Mutating a minibinder against a Sphingopyxis lipoprotein-related protein

The target is a lipoprotein-related protein from Sphingopyxis, possibly a single domain of it.

Target sequence: MVRMLALGLSALALSACATTGEAENQQFTVSGSIAYRERIALPPTAQIEVRLDDVSLADAPSRTIARQAFGADGRQVPIDFLLRFDRRQIDPRHSYAVSARITGDDGKLMFITDTRNSVDFEGVSEVAMGTLNLVMVR

Starting binder sequence: SPSERRRRVIEEFWGYPRPNGDHLEALRYLARRGLDPEERRELRERFRRRKPGGSAEIRRVILEALQ

Modelled complex:
Amino acid sequence: MVRMLALGLSALALSACATTGEAENQQFTVSGSIAYRERIALPPTAQIEVRLDDVSLADAPSRTIARQAFGADGRQVPIDFLLRFDRRQIDPRHSYAVSARITGDDGKLMFITDTRNSVDFEGVSEVAMGTLNLVMVR
Amino acid sequence: SPSERRRRVIEEFWGYPRPNGDHLEALRYLARRGLDPEERRELRERFRRRKPGGSAEIRRVILEALQ
């Protein structure tokens, strides 16, 4: 007769504790909502894109740092967004801006942010931008 | 007024340093179709005198559309 000792159960309690704090400390977030003043309902199939771009150089294509693309899915403005990205992508000597666009089901632009929405990351890891205003361009 | 707001948008982007296709498409529409005649004429006169501060491509698109 062989007796087996059940000793293998103690190792499971600690694996969940190590992962949460450090990953979050390396992330920047930019949050807000988009809205427009025109009295036009979004088509249910409208597509929304919010981007954080490096806008430091004139006459060169902007470099996208972070992007969120999603459908309106029957929602109307204001519609929330959240950009999350690695803090190492930000150079404090560079200029950054958030823009948003809304396209219809035909793929054509309907709305775009109406100004440069500059973002300053100095001293903070979370930036709340409030409402980004868009203008109809169609 | 909607026209005055669109004029201010065009002025905001005049100095924008990094154009993209969306900005150019939007500015072409706003300058060409988005303004009342008075706002359009006033903007054309103002931009004729203004020293460029941003992207050459944005300046070209706006000035062409305002003609």

All structures and binding outcomes here come from computational prediction, and none is measured.

Design 1 makes the mutation F13L in the binder's first helix, where Phe13 rests against target Asp114. In a word, the prediction is worse, and by a wide margin. The variant has no reliable placement on the target. Leucine is still hydrophobic, so the size or flat shape of the ring probably matters.

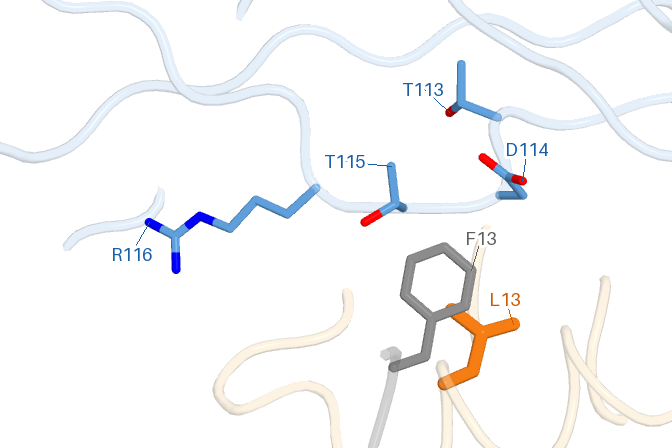
F13L beside target Asp114 and Thr115, with the old side chain in gray, the new one in orange and target residues in blue. Dashes in these pictures mark polar contacts in a single prediction; the text follows the consensus of the predictions, so the two can differ.

Design 2 tries R18Y. Binder Arg18 sits in a loop, hydrogen-bonds to the backbone of target Asp54, Ala60 and Pro61, and lies against that stretch. The variant seems to bind less strongly than the parent sequence in the prediction, and its pose is uncertain. Tyrosine likely cannot replace a flexible side chain that donates several hydrogen bonds.

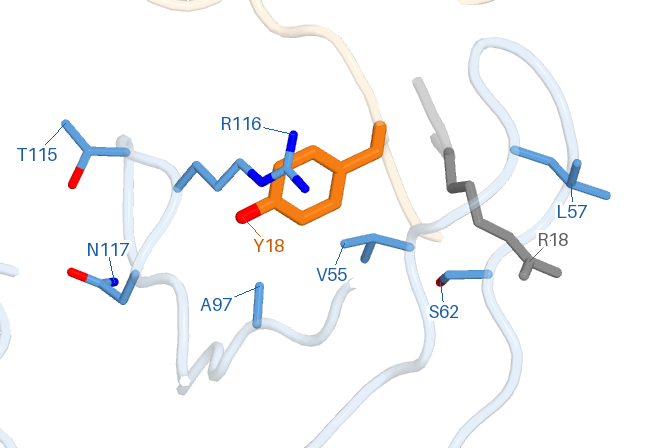
R18Y near target Val55, Leu57, Ser62 and Arg116.

Design 3 combines F13V, E25V and A26G. Binder Phe13 touches target Asp114, while in the second helix Glu25 meets target Leu109 and Ala26 meets target Ile112 and Val137. This binder is predicted to fall far short of the parent sequence, with no dependable pose. Losing the ring may be enough, though glycine could also loosen the helix.

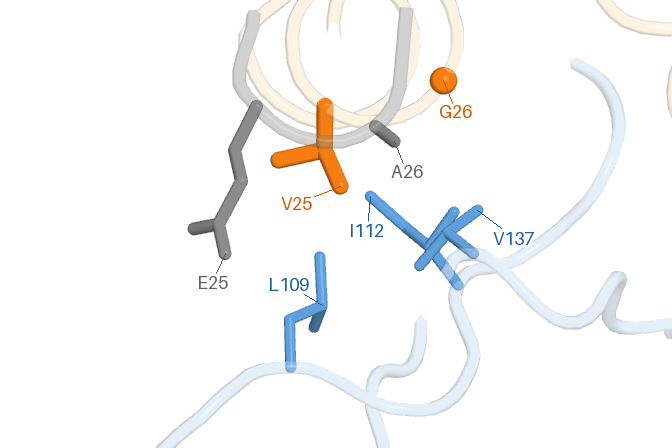
E25V and A26G, overlaid on the parent's pose, near target Leu109, Ile112 and Val137.

Design 4 makes Y16L in the binder's loop, where Tyr16 leans on target Arg116. Compared with the parent sequence, it shows a gain in predicted affinity. Leu16 still meets Arg116. Binder Arg5, Arg18 and Asp22 pick up contacts with target Arg37, Asp59 and Leu109 respectively, while binder His23 leaves target Ile112. The smaller side chain may let the binder settle differently. Y16L is carried forward.

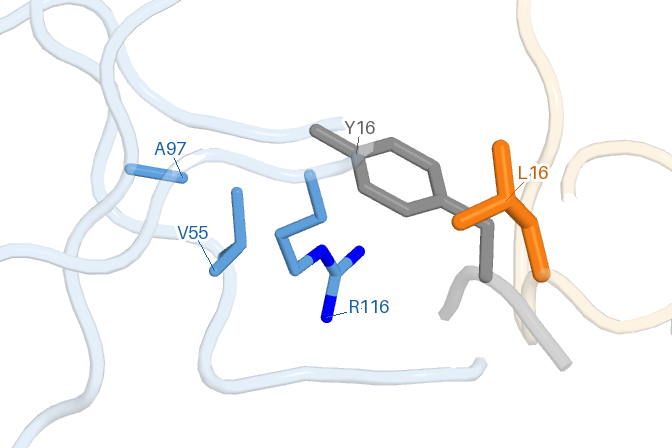
Y16L near target Val55, Ala97 and Arg116.

Design 5 combines L16I, R18M and D22G. Binder Leu16 touches target Arg116, Arg18 holds the target loop from Ala58 to Pro61, and Asp22 forms a salt bridge with target Arg101. The predicted result, in short, is much worse, and no clear pose emerges. Removing both the arginine's hydrogen bonding and the salt bridge is a plausible cause, but the effects cannot be separated.

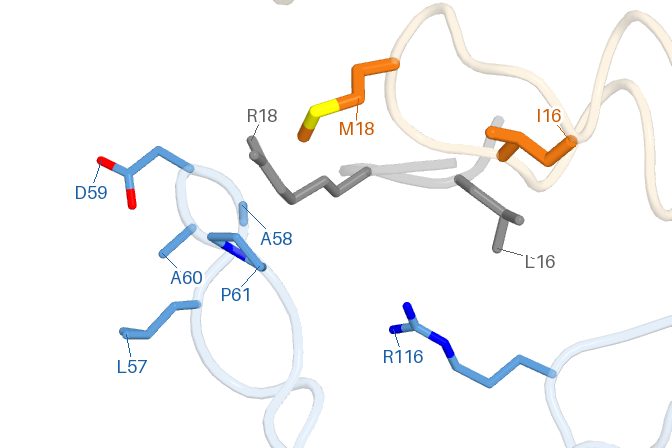
R18M and L16I, overlaid on the parent's pose, near target Leu57 to Pro61 and Arg116.

Design 6 tries R18T alone, replacing the binder arginine that bonds to the backbone of target Ala60. Modelled binding appears weaker than for the parent sequence. Thr18 contacts target Val55 and Leu57, and binder Pro17 gains a backbone hydrogen bond with target Asp59, while binder Ala26 loses target Ile112. Threonine is probably too short to grip the loop as arginine does.

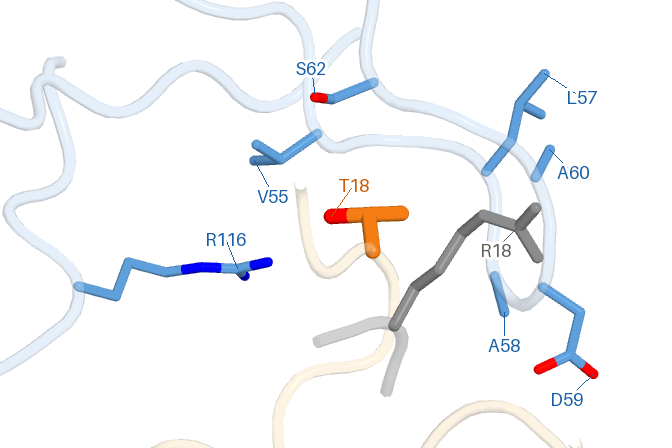
R18T near target Val55, Leu57, Asp59 and Ala60.

Design 7 combines F13W, L16M and Y29V. Binder Phe13 now lies against target Ile112 and Asp114, and Leu16 against target Arg116. Binder Tyr29, in the second helix, covers target Val137 and Arg138 and hydrogen-bonds to the latter's backbone. The variant is computed to underperform the parent sequence severely and cannot be placed with confidence. Tryptophan may be too bulky, or valine too short, but neither is tested alone.

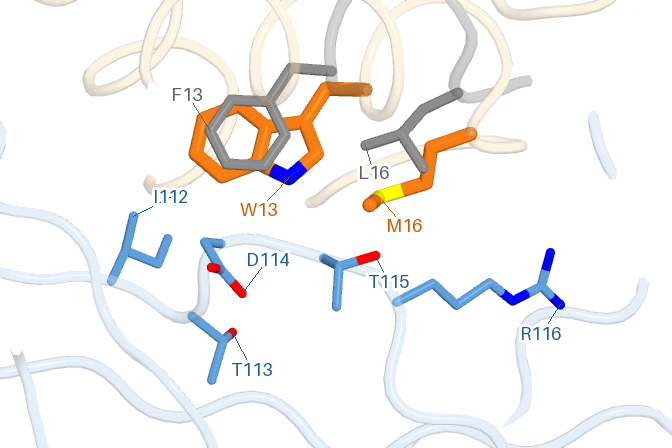
F13W and L16M beside target Ile112 to Arg116.

Design 8 combines V9I, G21E and E25H. Binder Val9, in the first helix, touches target Val135, Gly21 has no lasting contact, and Glu25 touches target Leu109. Relative to the parent sequence, predicted affinity rises. Ile9 reaches target Asp114 as well as Val135. His25 keeps Leu109 and adds packing and a backbone hydrogen bond at target Val137, while Glu21 stays off the interface. Either set of new contacts could explain the gain. All three mutations join the parent sequence.

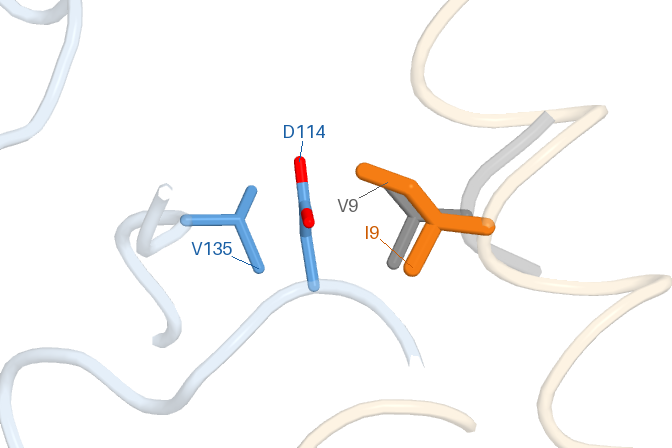
V9I beside target Asp114 and Val135.

Design 9 combines L16Y, Y29R and E38D. Binder Leu16 now only grazes target Arg116, Tyr29 holds target Val137 and Arg138, and the binder's own Glu38, in its third helix, has no regular partner on the target. Summed up briefly, the prediction is far worse, with an unresolved pose. Arg29 might be repelled by target Arg138, and undoing Y16L may add to the cost.

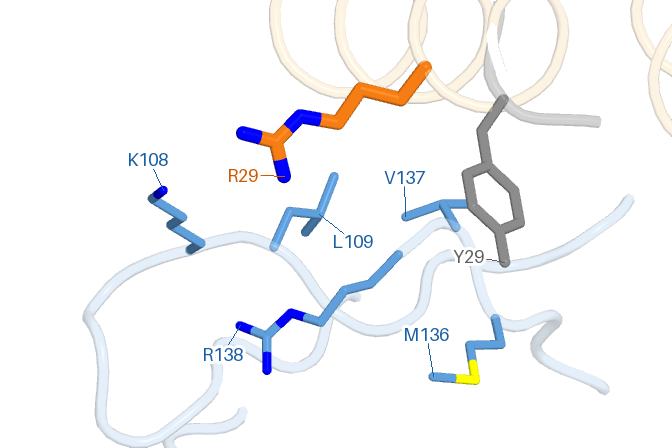
Y29R near target Lys108, Leu109, Val137 and Arg138.

Design 10 makes L27A in the second helix, where binder Leu27 has no persistent target contact. This variant is predicted to bind more strongly than the parent sequence. Ala27 also stays clear of the target, but binder Arg18 gains a hydrogen bond to the backbone of target Ala58. Binder Arg5 and His25 lose their packing against target Val135 and Leu109 respectively. The benefit is presumably indirect, perhaps a shift in how the binder's helices sit together. L27A is kept.

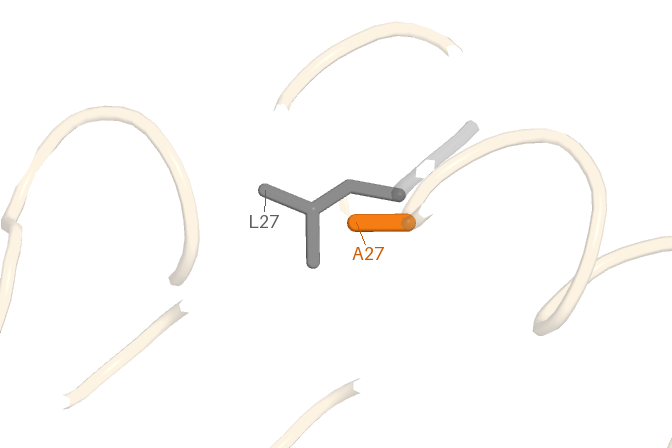
L27A, with no target residue near enough to draw.

Design 11 tries R33Q, also in the second helix, where binder Arg33 has no lasting target contact. The binder with R33Q underperforms the parent sequence in the prediction. Gln33 finds no partner either, and the bond from binder Arg18 to target Ala58 disappears. That loss may contribute, though the contacts do not show how it arises.

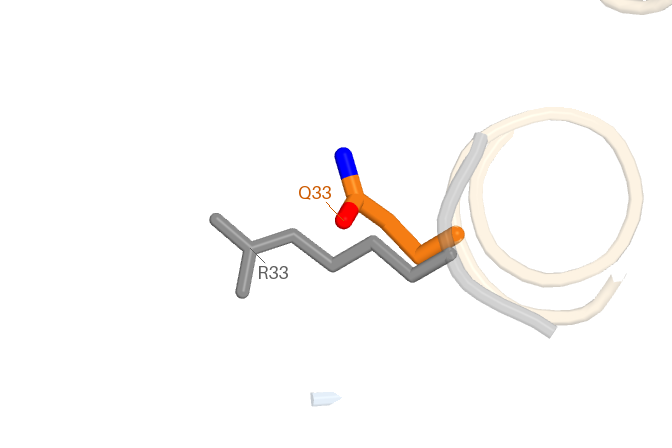
R33Q, with no target residue within drawing range.

Design 12 applies R18T to the current parent sequence, in which binder Arg18 bonds to the backbone of target Ala58 and Ala60. By comparison, the variant shows a large loss of computed affinity and has no trustworthy pose. The penalty exceeds that in design 6, possibly because this parent depends more on the arginine.

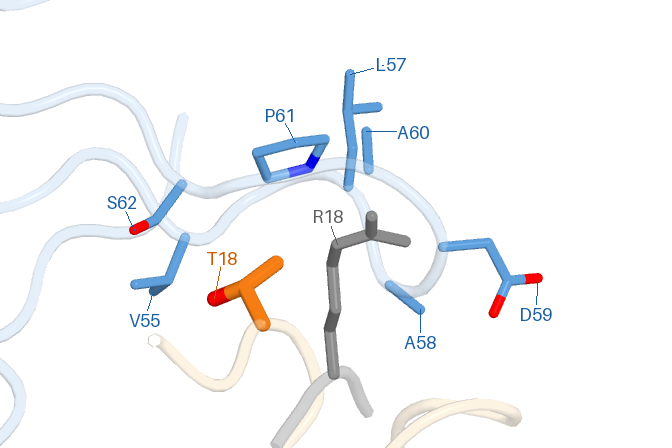
R18T beside target Ala58, Asp59, Ala60 and Pro61.

Design 13 makes E57L in the fourth helix, where binder Glu57 does not steadily engage the target. The short verdict from the prediction is much worse. The new leucine makes no steady contact, and binder Arg18 again loses its bond to target Ala58. The contacts do not explain a drop this large.

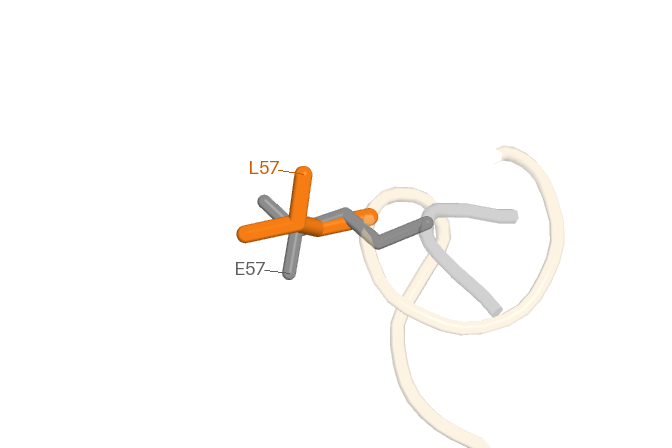
E57L in the binder, with no target residue close enough to show.

Design 14 returns to F13L, with binder Phe13 now resting on target Ile112 and Asp114. The variant looks set to bind far less strongly than the parent sequence, as modelled. Leu13 holds no stable contact, although binder His25 regains target Leu109. This supports the idea that leucine cannot fill the space the ring occupies.

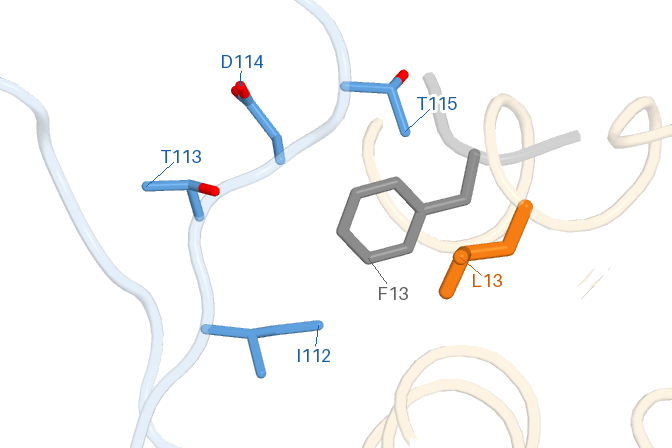
F13L beside target Ile112 to Thr115.

Design 15 tries Y29I, replacing the binder tyrosine that lies over target Val137 and Arg138 and bonds to the Arg138 backbone. This binder is predicted to trail the parent sequence by a long way. Ile29 touches both residues but cannot form that bond. Binder His25 loses its hydrogen bond to target Val137, and binder Arg5 loses its salt bridge to target Asp114 and its bond to target Leu134. New packing against target Arg101, Leu109 and Ile112 apparently cannot make up for these polar links.

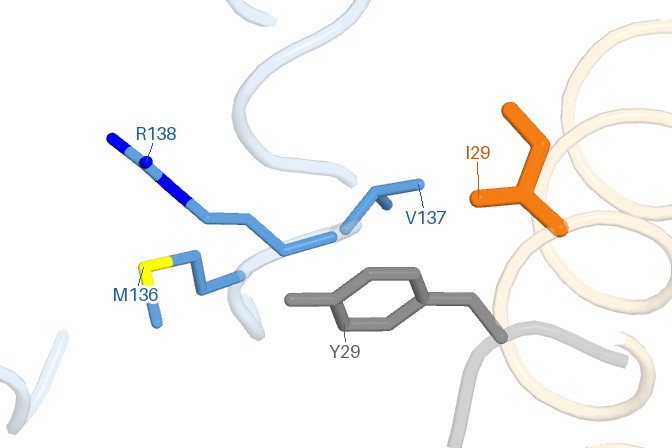
Y29I beside target Met136, Val137 and Arg138.

Design 16 makes I9H, where binder Ile9 sits against target Asp114 and Val135. Compared with the parent sequence, expected affinity falls sharply, and the pose is unreliable. A polar ring probably fits poorly in a spot that accepts valine and isoleucine.

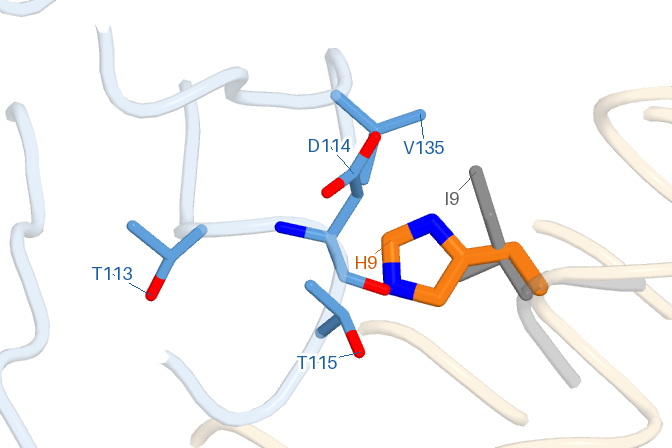
I9H, overlaid on the parent's pose, near target Asp114 and Val135.

Design 17 tries E12L in the first helix, where binder Glu12 touches and hydrogen-bonds to target Thr115. Put simply, the predicted outcome is far worse, with no well-defined pose. A leucine side chain cannot hydrogen-bond, which suggests that packing alone is insufficient here.

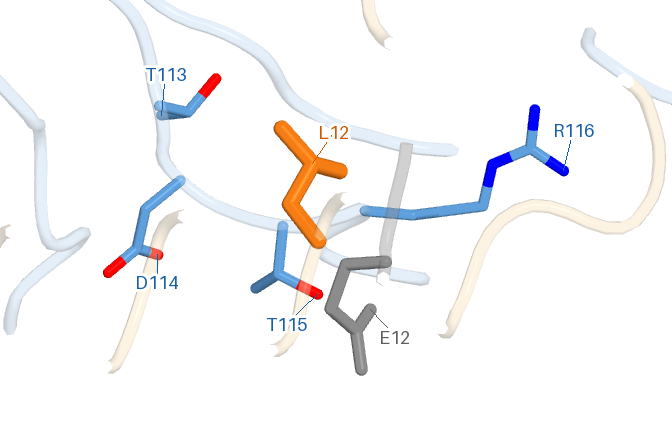
E12L, overlaid on the parent's pose, near target Thr113 to Arg116.

Design 18 makes I9R, again replacing the binder isoleucine next to target Asp114 and Val135. Predicted binding appears much weaker than for the parent sequence, and the placement is uncertain. Arginine could in principle pair with Asp114, but the site seems to prefer a compact hydrophobic group.

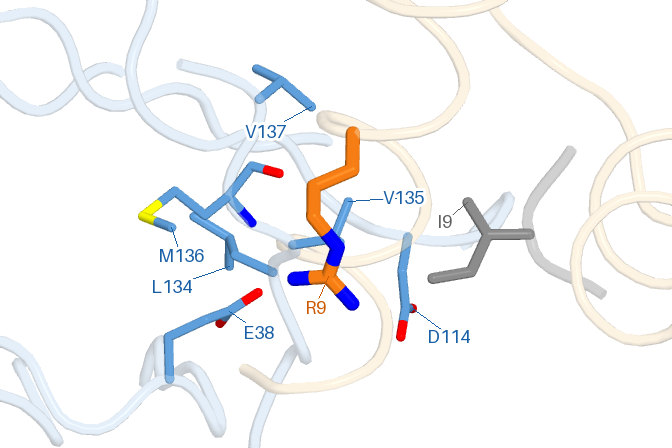
I9R, overlaid on the parent's pose, near target Glu38, Asp114 and Val135.

Design 19 tries D22L in the second helix, where binder Asp22 pairs with target Arg101 and touches target Leu109. The variant is computed to underperform the parent sequence heavily and finds no convincing pose. Leucine might suit Leu109, but it gives up the salt bridge, which is likely the more valuable interaction.

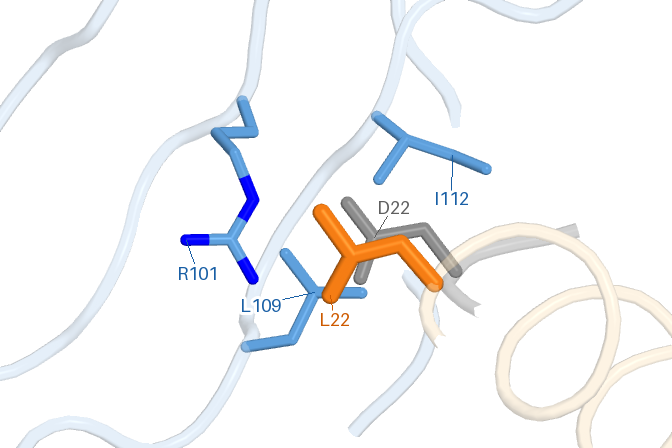
D22L, overlaid on the parent's pose, near target Arg101, Leu109 and Ile112.

The best overall is design 10, which carries V9I, Y16L, G21E, E25H and L27A. It is predicted to bind far better than the starting sequence, and its interface is modelled with confidence.

Final binder sequence: SPSERRRRIIEEFWGLPRPNEDHLHAARYLARRGLDPEERRELRERFRRRKPGGSAEIRRVILEALQ

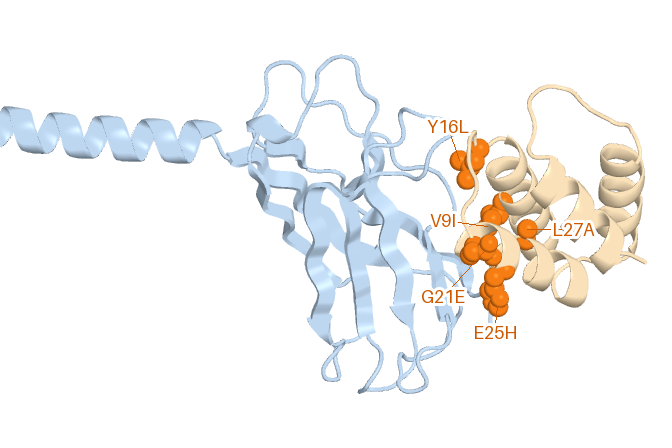
The whole final complex, with the target in pale blue, the binder in pale orange and side chains that differ from the start as orange spheres.

The predictions favor a binder that covers target Ile112, Asp114, Val135 and Val137 with closely fitting hydrophobic side chains. That means a branched aliphatic residue such as isoleucine at binder position 9 and phenylalanine at 13, with Ala26 and Leu30 completing the patch. In the binder's loop, leucine is preferred to tyrosine at 16.

Around this patch, they favor specific polar links, many to the target's backbone. Binder Arg18 bonds to the target loop at Ala58 and Ala60, Tyr29 to target Arg138, and Glu12 to target Thr115, while Asp22 pairs with target Arg101. Binder His25 bonds to target Val137, and Arg5 to target Asp114 and Leu134, although neither position is tested alone.

The predictions disfavor histidine or arginine at binder position 9, leucine at 13, tyrosine or threonine at 18, and aliphatic replacements at 12, 22 and 29. Positions off the interface also need care, since alanine at 27 improves predicted binding while glutamine at 33 weakens it and leucine at 57 weakens it greatly.